# Fitting a nanobody to a Streptomyces FHA domain

An exposed strand edge beside an acidic loop poses a mixed chemical problem: backbone groups need well-aligned partners, carboxylates need compensation for displaced water, and the nonpolar side chains between them need covering. This was the site on an FHA domain-containing protein from Streptomyces. All structures and changes in binding described here were computed, not measured.

Target sequence: MLLICSDPCLELSHGPGAPLTLGRHPDWAPDTAAVFADRPKVSRRHVSITVEPDGRAWAEEPPEGSHNGTFINGAKLMPGVRTPLRDDDQLRLGLRISITVRLYGPGTGAS

Starting nanobody: DVQLQASGGGSVQAGGSLRLSCVASQNISDARWAGWYRQVPGSQRERVALITRHVKAYAGSVEGRFTISRDNAKNSIYLQMNNLKPEDSAVYYCRALWDGSYWGQGTQVTVSS

Structure prediction before any mutation:
């Protein structure tokens, strides 16, 4: 799975295994904390991304939620609830961080 | 202590390419992040690219032209710089964060018209 954002200009690659955590907290979200340091509307613990071995992908906010929301194609996520991610989805963190989702094929033959 | 050795700078004409390398004395796979910075005289050092286990990030001015990469087996990070412009002329520094952050020595990149 590839996540692409043009502002900030970033590219994330993530596969099956431990969740990829997005946010500003250097320990909770080590992959994005430095990139989002100047984006205060991104929460310290904003959203987690999981990829299953079969290629299904999910987004989930922590139980406390995010301060400015997480949105998939404009629909706000409920805190603590897993929401499916599909190819070409727009994942938005707060108002301004828009991420395009790219899935590279199904896992074990499911789509 | 931790050392980062940057190399690969030089002179090139506009439109050309260079590849910078930075070799770490510590396992680069254990770094929280690593990156490339550049500085022209009289300016602050700016971050050009950053790499983590899952993320590559770039300054807007180099998007689509520069690619950061990491080779854990060689304890190295790289910056492939394509379609170079005179405004890319700077001293380039690698940097990495483990428990503390460390800087490499600068390597000069000069792009002539």

Numbering runs sequentially along each chain rather than following an antibody scheme. Initially, binder CDR2 lay along the target strand, with H54, K56 and Y58 making backbone hydrogen bonds to target S13, E11 and C9, respectively. Binder T52 and R32 engaged the loop aspartates, target D31 and D27. Each round swapped binder residues in the current lead, the best design so far, and was judged against it.

## Round 1: R53E and Y58G

With R53E and Y58G together, predicted binding was far weaker, and no reliable pose emerged. In CDR2, R53 had only grazed target D31, while Y58 had hydrogen-bonded to and rested against target C9. Charge repulsion from glutamate or loss of the tyrosine ring could have been responsible.

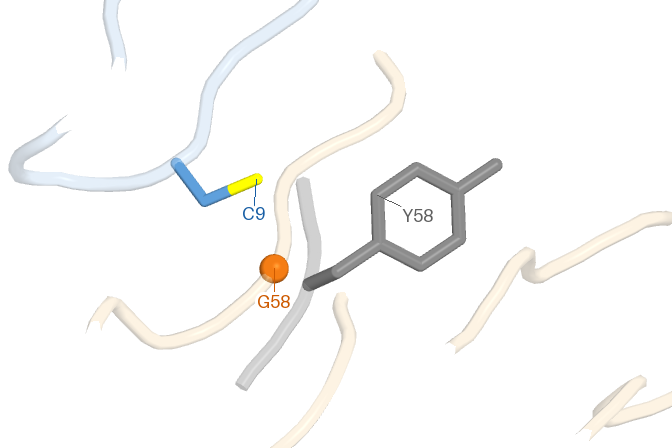
Y58G beside target C9, with the old side chain gray, the new one orange and target residues blue. In every panel, a dashed line is a polar contact in that particular model; the text goes by what most predictions agree on, which may be fewer bonds.

## Round 2: T52Y

T52Y was far inferior by the score. The CDR2 threonine had both nestled against target D31 and hydrogen-bonded to it, whereas the variant could not be placed with confidence. Tyrosine also has a hydroxyl, but probably held it too far out.

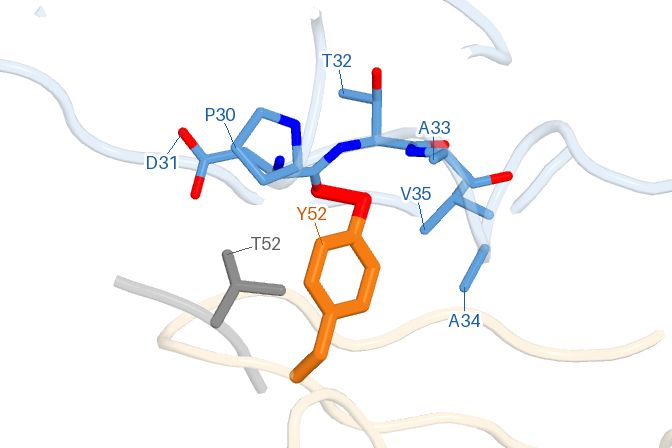
T52Y with target P30 through V35.

## Round 3: H54N and L97E

Pairing H54N with L97E had a negative predicted effect and left the pose uncertain. Besides pairing with target S13, H54 had contacted target L20 and D31; L97, in CDR3, had no consistent target contact. The round could not separate the two swaps.

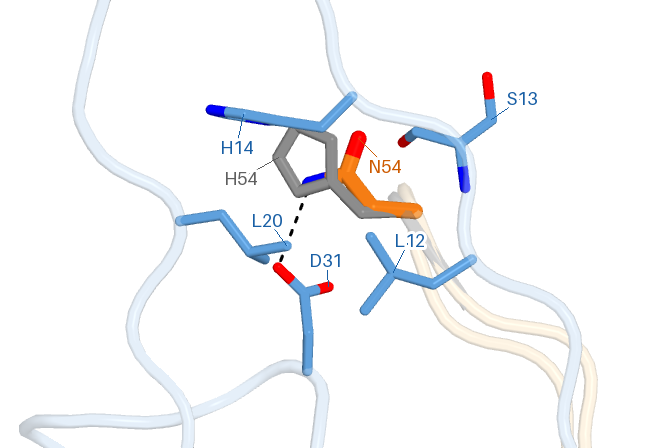
H54N near target S13, L20 and D31.

## Round 4: L50N

The modelled interface deteriorated sharply with L50N. This CDR2 leucine had merely brushed target A34 and V35, so its contacts hardly explained the loss of a dependable pose. It may have supported the binder's own structure.

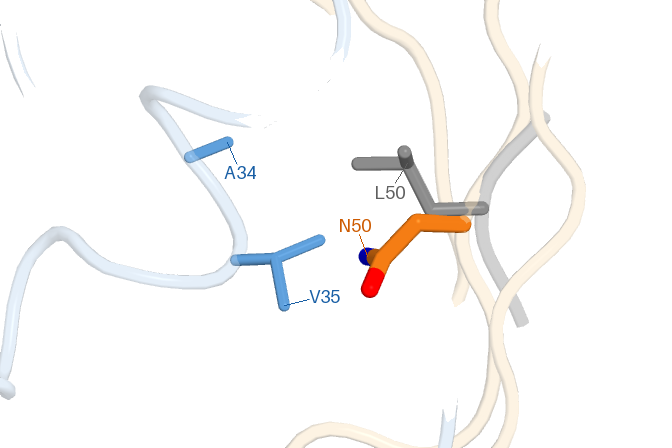
L50N beside target A34 and V35.

## Round 5: T52R

T52R was expected to reduce affinity greatly. Arginine might seem a natural partner for target D31, yet no convincing complex replaced threonine's close hydrogen bond. The side chain was probably too long to use its charge here.

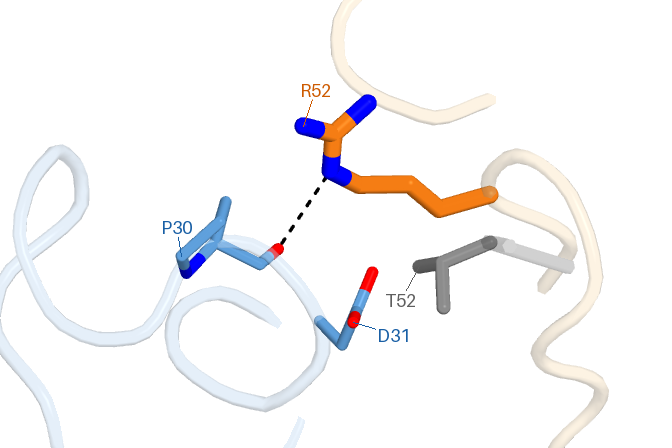
T52R beside target P30 and D31.

## Round 6: K56N

Predicted binding was much weaker after K56N, with no trustworthy pose. K56 in CDR2 had bonded to target E11 through the backbone, which asparagine also possesses, so that contact did not explain the result. Lysine may have favored the extended strand shape or offset the glutamate's charge.

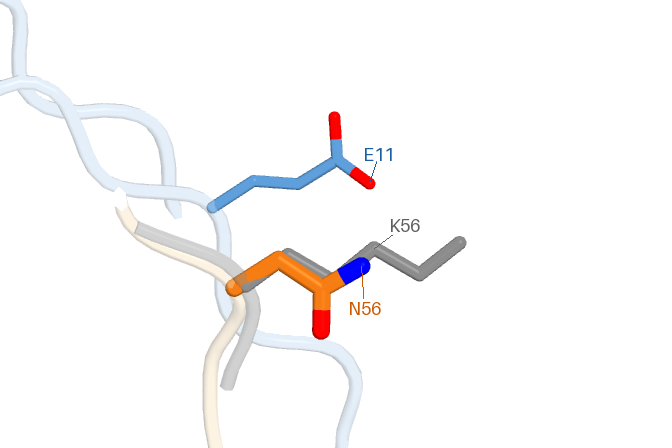
K56N, overlaid on the earlier design's pose, beside target E11.

## Round 7: R32S

R32S had a strongly negative predicted effect. The CDR1 arginine had formed a salt bridge with target D27 and a hydrogen bond to the backbone of target P26. The variant had no settled pose, plausibly because serine lacked both the reach and the charge.

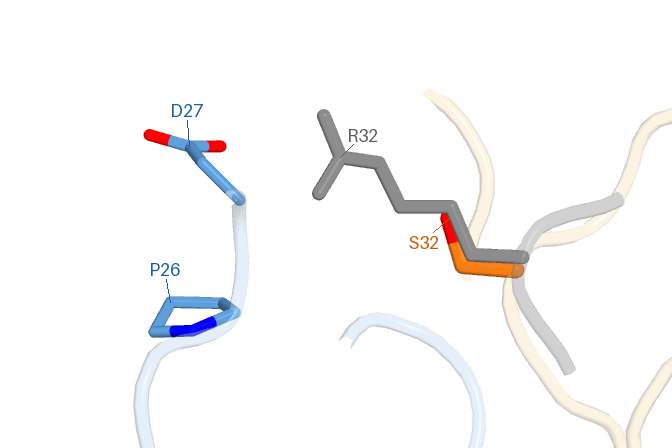
R32S near target P26 and D27.

## Round 8: R53K and H54N

R53K with H54N left predicted binding essentially unchanged. K53 grazed target D31 as arginine had. N54 kept the backbone bonds to target S13 and D31, gave up packing against target L20 and added a hydrogen bond to D31, perhaps an even trade. Asparagine was thus tolerated in this pairing, but the starting design remained the current lead.

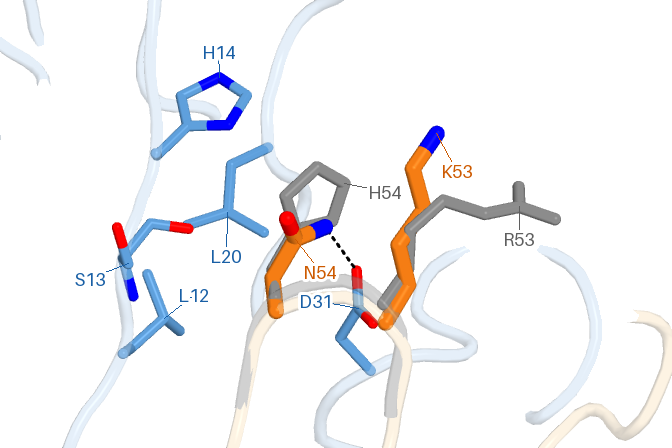
H54N and R53K near target S13, L20 and D31.

## Round 9: T52H

The modelled interface deteriorated badly with T52H, and the pose became unreliable. Histidine can donate a hydrogen bond, but its ring probably could not fit where threonine had met target D31.

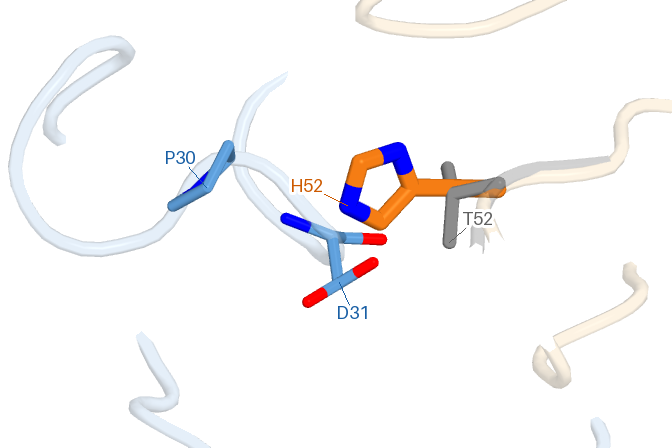
T52H, overlaid on the earlier design's pose, beside target P30 and D31.

## Round 10: H54R

H54R was superior by the score and became the current lead. Arginine preserved histidine's backbone bonds and its packing against target L20 and D31, while adding a salt bridge to D31. Its long nonpolar stem and charged tip seemed to suit a spot with both a leucine and an aspartate.

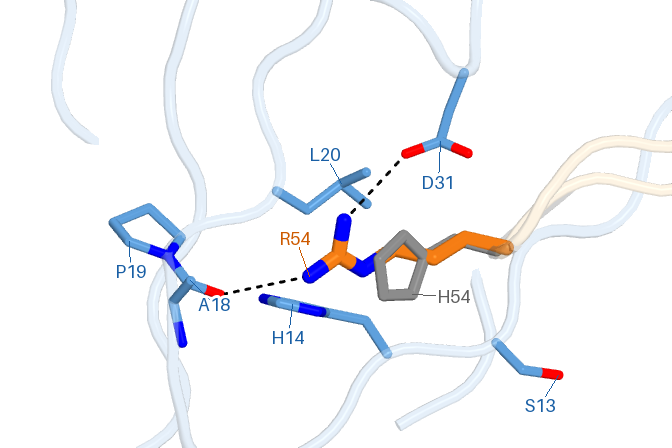
H54R among target S13, H14, A18, P19, L20 and D31.

## Round 11: A57L

A57L was expected to reduce affinity. The CDR2 alanine had sat against target L10 and V35, and the variant could not be positioned reliably. Leucine matched those neighbors chemically, so its branched shape may have been the obstacle.

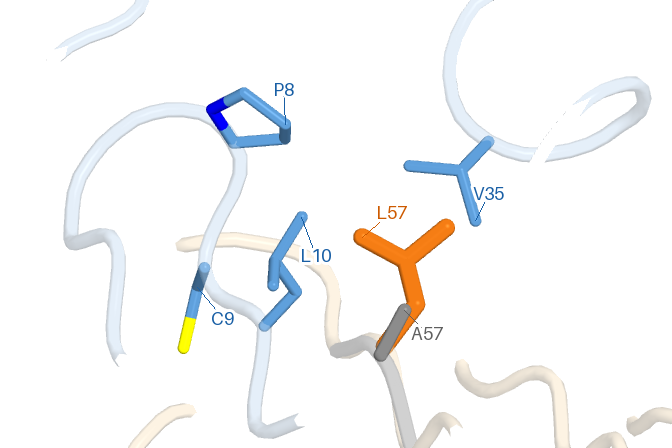
A57L near target L10 and V35.

## Round 12: R53L and A57E

Together, R53L and A57E made predicted binding stronger, and both entered the current lead. L53 kept the backbone hydrogen bond to target D31 that R53 made in the preceding lead. E57 lay against target L10 and V35 as alanine had, presumably using its methylene groups. These unchanged contacts neither explained the gain nor assigned it to one swap.

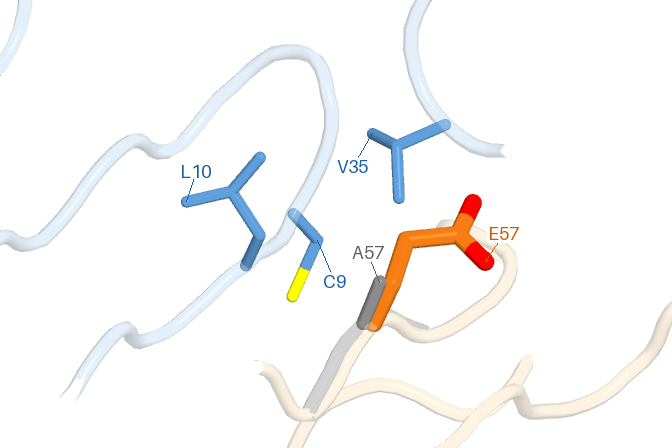
A57E near target C9, L10 and V35.

## Round 13: T52K

T52K proved far inferior by the score. Threonine's hydrogen bond and snug fit against target D31 gave way to an uncertain pose. Like tyrosine, arginine and histidine, lysine was larger than threonine, suggesting that space mattered more here than charge.

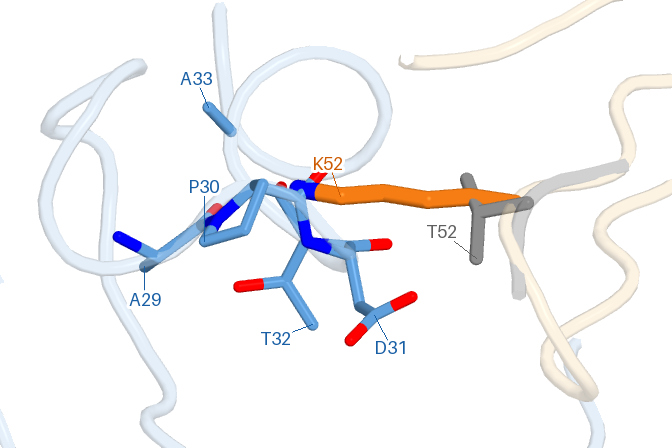
T52K, overlaid on the earlier design's pose, with target A29 through A33.

## Round 14: V55W

Predicted binding became far weaker with V55W. The CDR2 valine had been tucked against target L12 and D31. No credible pose was found with tryptophan, whose bulk probably kept the two strands from meeting.

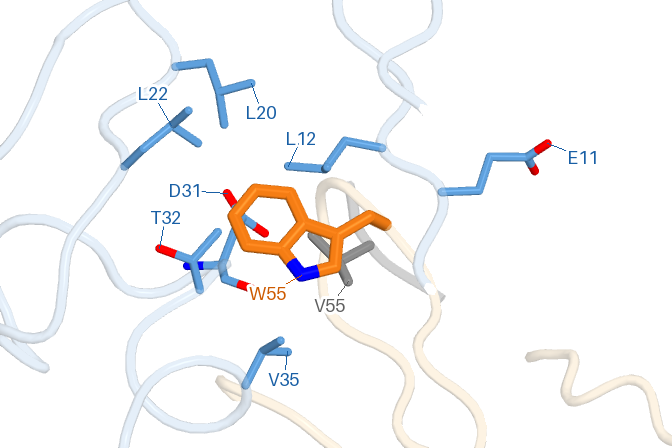
V55W, overlaid on the earlier design's pose, near target L12, L20, D31 and V35.

## Round 15: L50F and V55P

The predicted effect of L50F with V55P was severely negative, leaving no dependable pose. Phenylalanine added bulk where L50 had skimmed target A34 and V35. Proline replaced the valine against target L12 and D31, constraining the backbone within the paired strand. Either could have disrupted the fit.

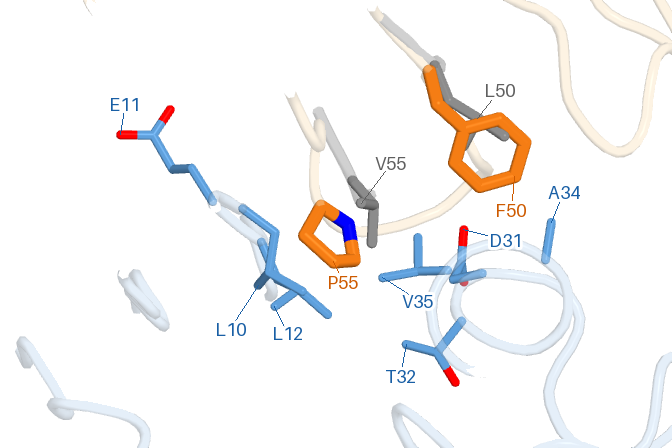
V55P and L50F, overlaid on the earlier design's pose, near target L12, D31, A34 and V35.

## Round 16: R54N

With R54N, the modelled interface deteriorated. Asparagine retained the backbone bonds and its side chain hydrogen-bonded to target D31. However, the salt bridge disappeared, along with packing against target L20 and a hydrogen bond that R54 made to target H14 in the current lead. A short, neutral side chain apparently could not cover the same ground.

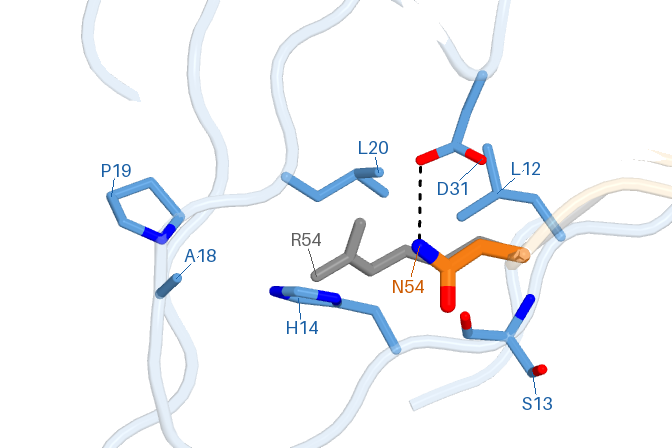
R54N near target S13, H14, L20 and D31.

## Round 17: R32Y

R32Y was expected to reduce affinity substantially. Tyrosine only brushed target P30, giving up arginine's bonds to target P26 and D27, and binder R54 lost its packing against target L20. Since neither small serine nor large tyrosine could stand in, arginine's charged tip was probably what mattered.

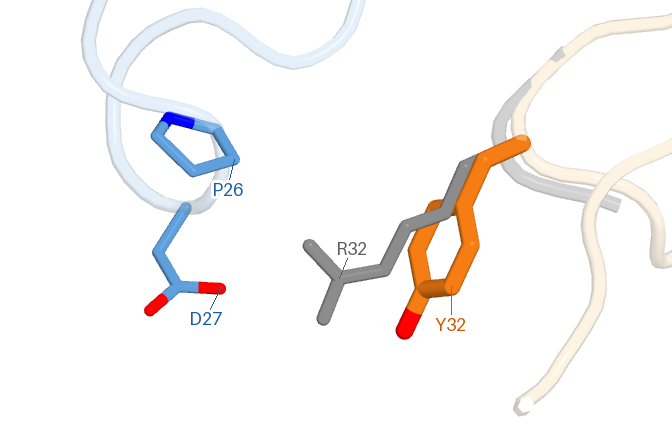
R32Y near target P26 and D27.

## Round 18: E57N

E57N was inferior by the score despite a new hydrogen bond to the backbone of target C9. Asparagine stayed against target V35 but left target L10, while binder R54 lost contact with target L20. Like leucine, asparagine branches earlier than glutamate and may have crowded the strand pairing.

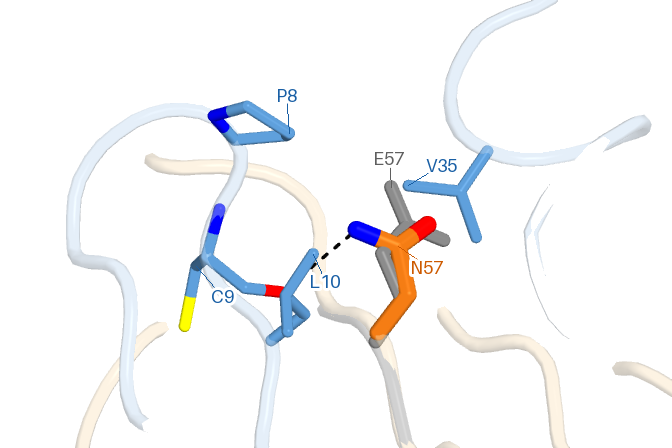
E57N near target C9, L10 and V35.

## Round 19: V55A

V55A made predicted binding far stronger and was kept. Alanine still touched target L12 and D31, and binder R54 gained hydrogen bonds to the backbone of target A18 and P19. Meanwhile, R54 lost its salt bridge to target D31 and its bond to target H14, and binder E57 left target L10. The smaller side chain may have let CDR2 settle more comfortably, consistent with tryptophan's poor showing. Evidently the salt bridge was not essential to arginine's role.

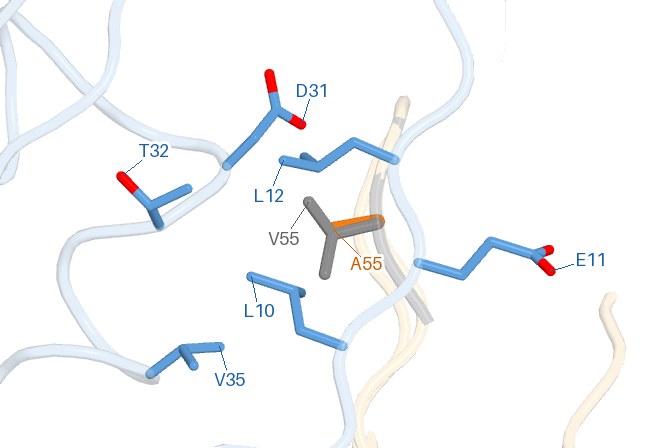
V55A near target L12, D31 and V35.

## The resulting design

The best design carried R53L, H54R, V55A and A57E. It was far superior to the start by the score, and its interface was predicted with confidence.

Final nanobody: DVQLQASGGGSVQAGGSLRLSCVASQNISDARWAGWYRQVPGSQRERVALITLRAKEYAGSVEGRFTISRDNAKNSIYLQMNNLKPEDSAVYYCRALWDGSYWGQGTQVTVSS

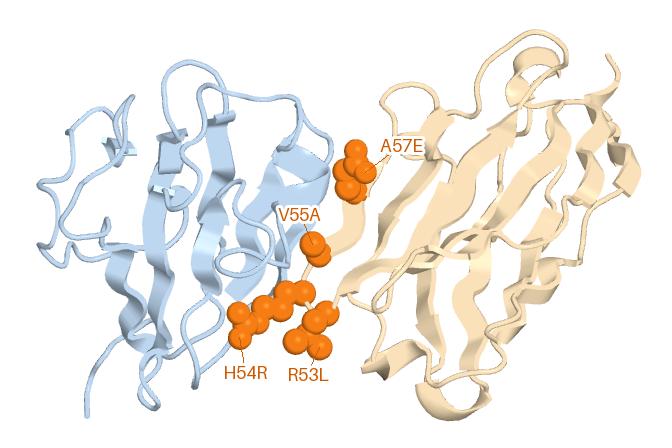
The final complex, with the target pale blue, the binder pale orange and side chains that differ from the start as orange spheres.

## What this target wants from a binder

The predictions favored a CDR2 strand paired through binder positions 54, 56 and 58 with target S13, E11 and C9. Lysine was preferred to asparagine at 56. Y58 and framework E63 covered target C9, although neither was tested alone.

Around the acidic loop, the predictions favored arginine in particular places: binder R32 to pair with target D27, and binder R54 to lie against target L20 and D31 while reaching the backbone of target A18 and P19. Binder position 52 was best left as a compact threonine, hydrogen-bonded to target D31.

Alanine was favored at binder position 55, against target L12 and D31. Glutamate suited 57, against target V35, though it arrived together with L53. Leucine was best retained at 50. The changes to avoid, according to the predictions, were bulk at 52 or 55, neutral replacements for R32, asparagine at 50 or 56, and leucine or asparagine at 57.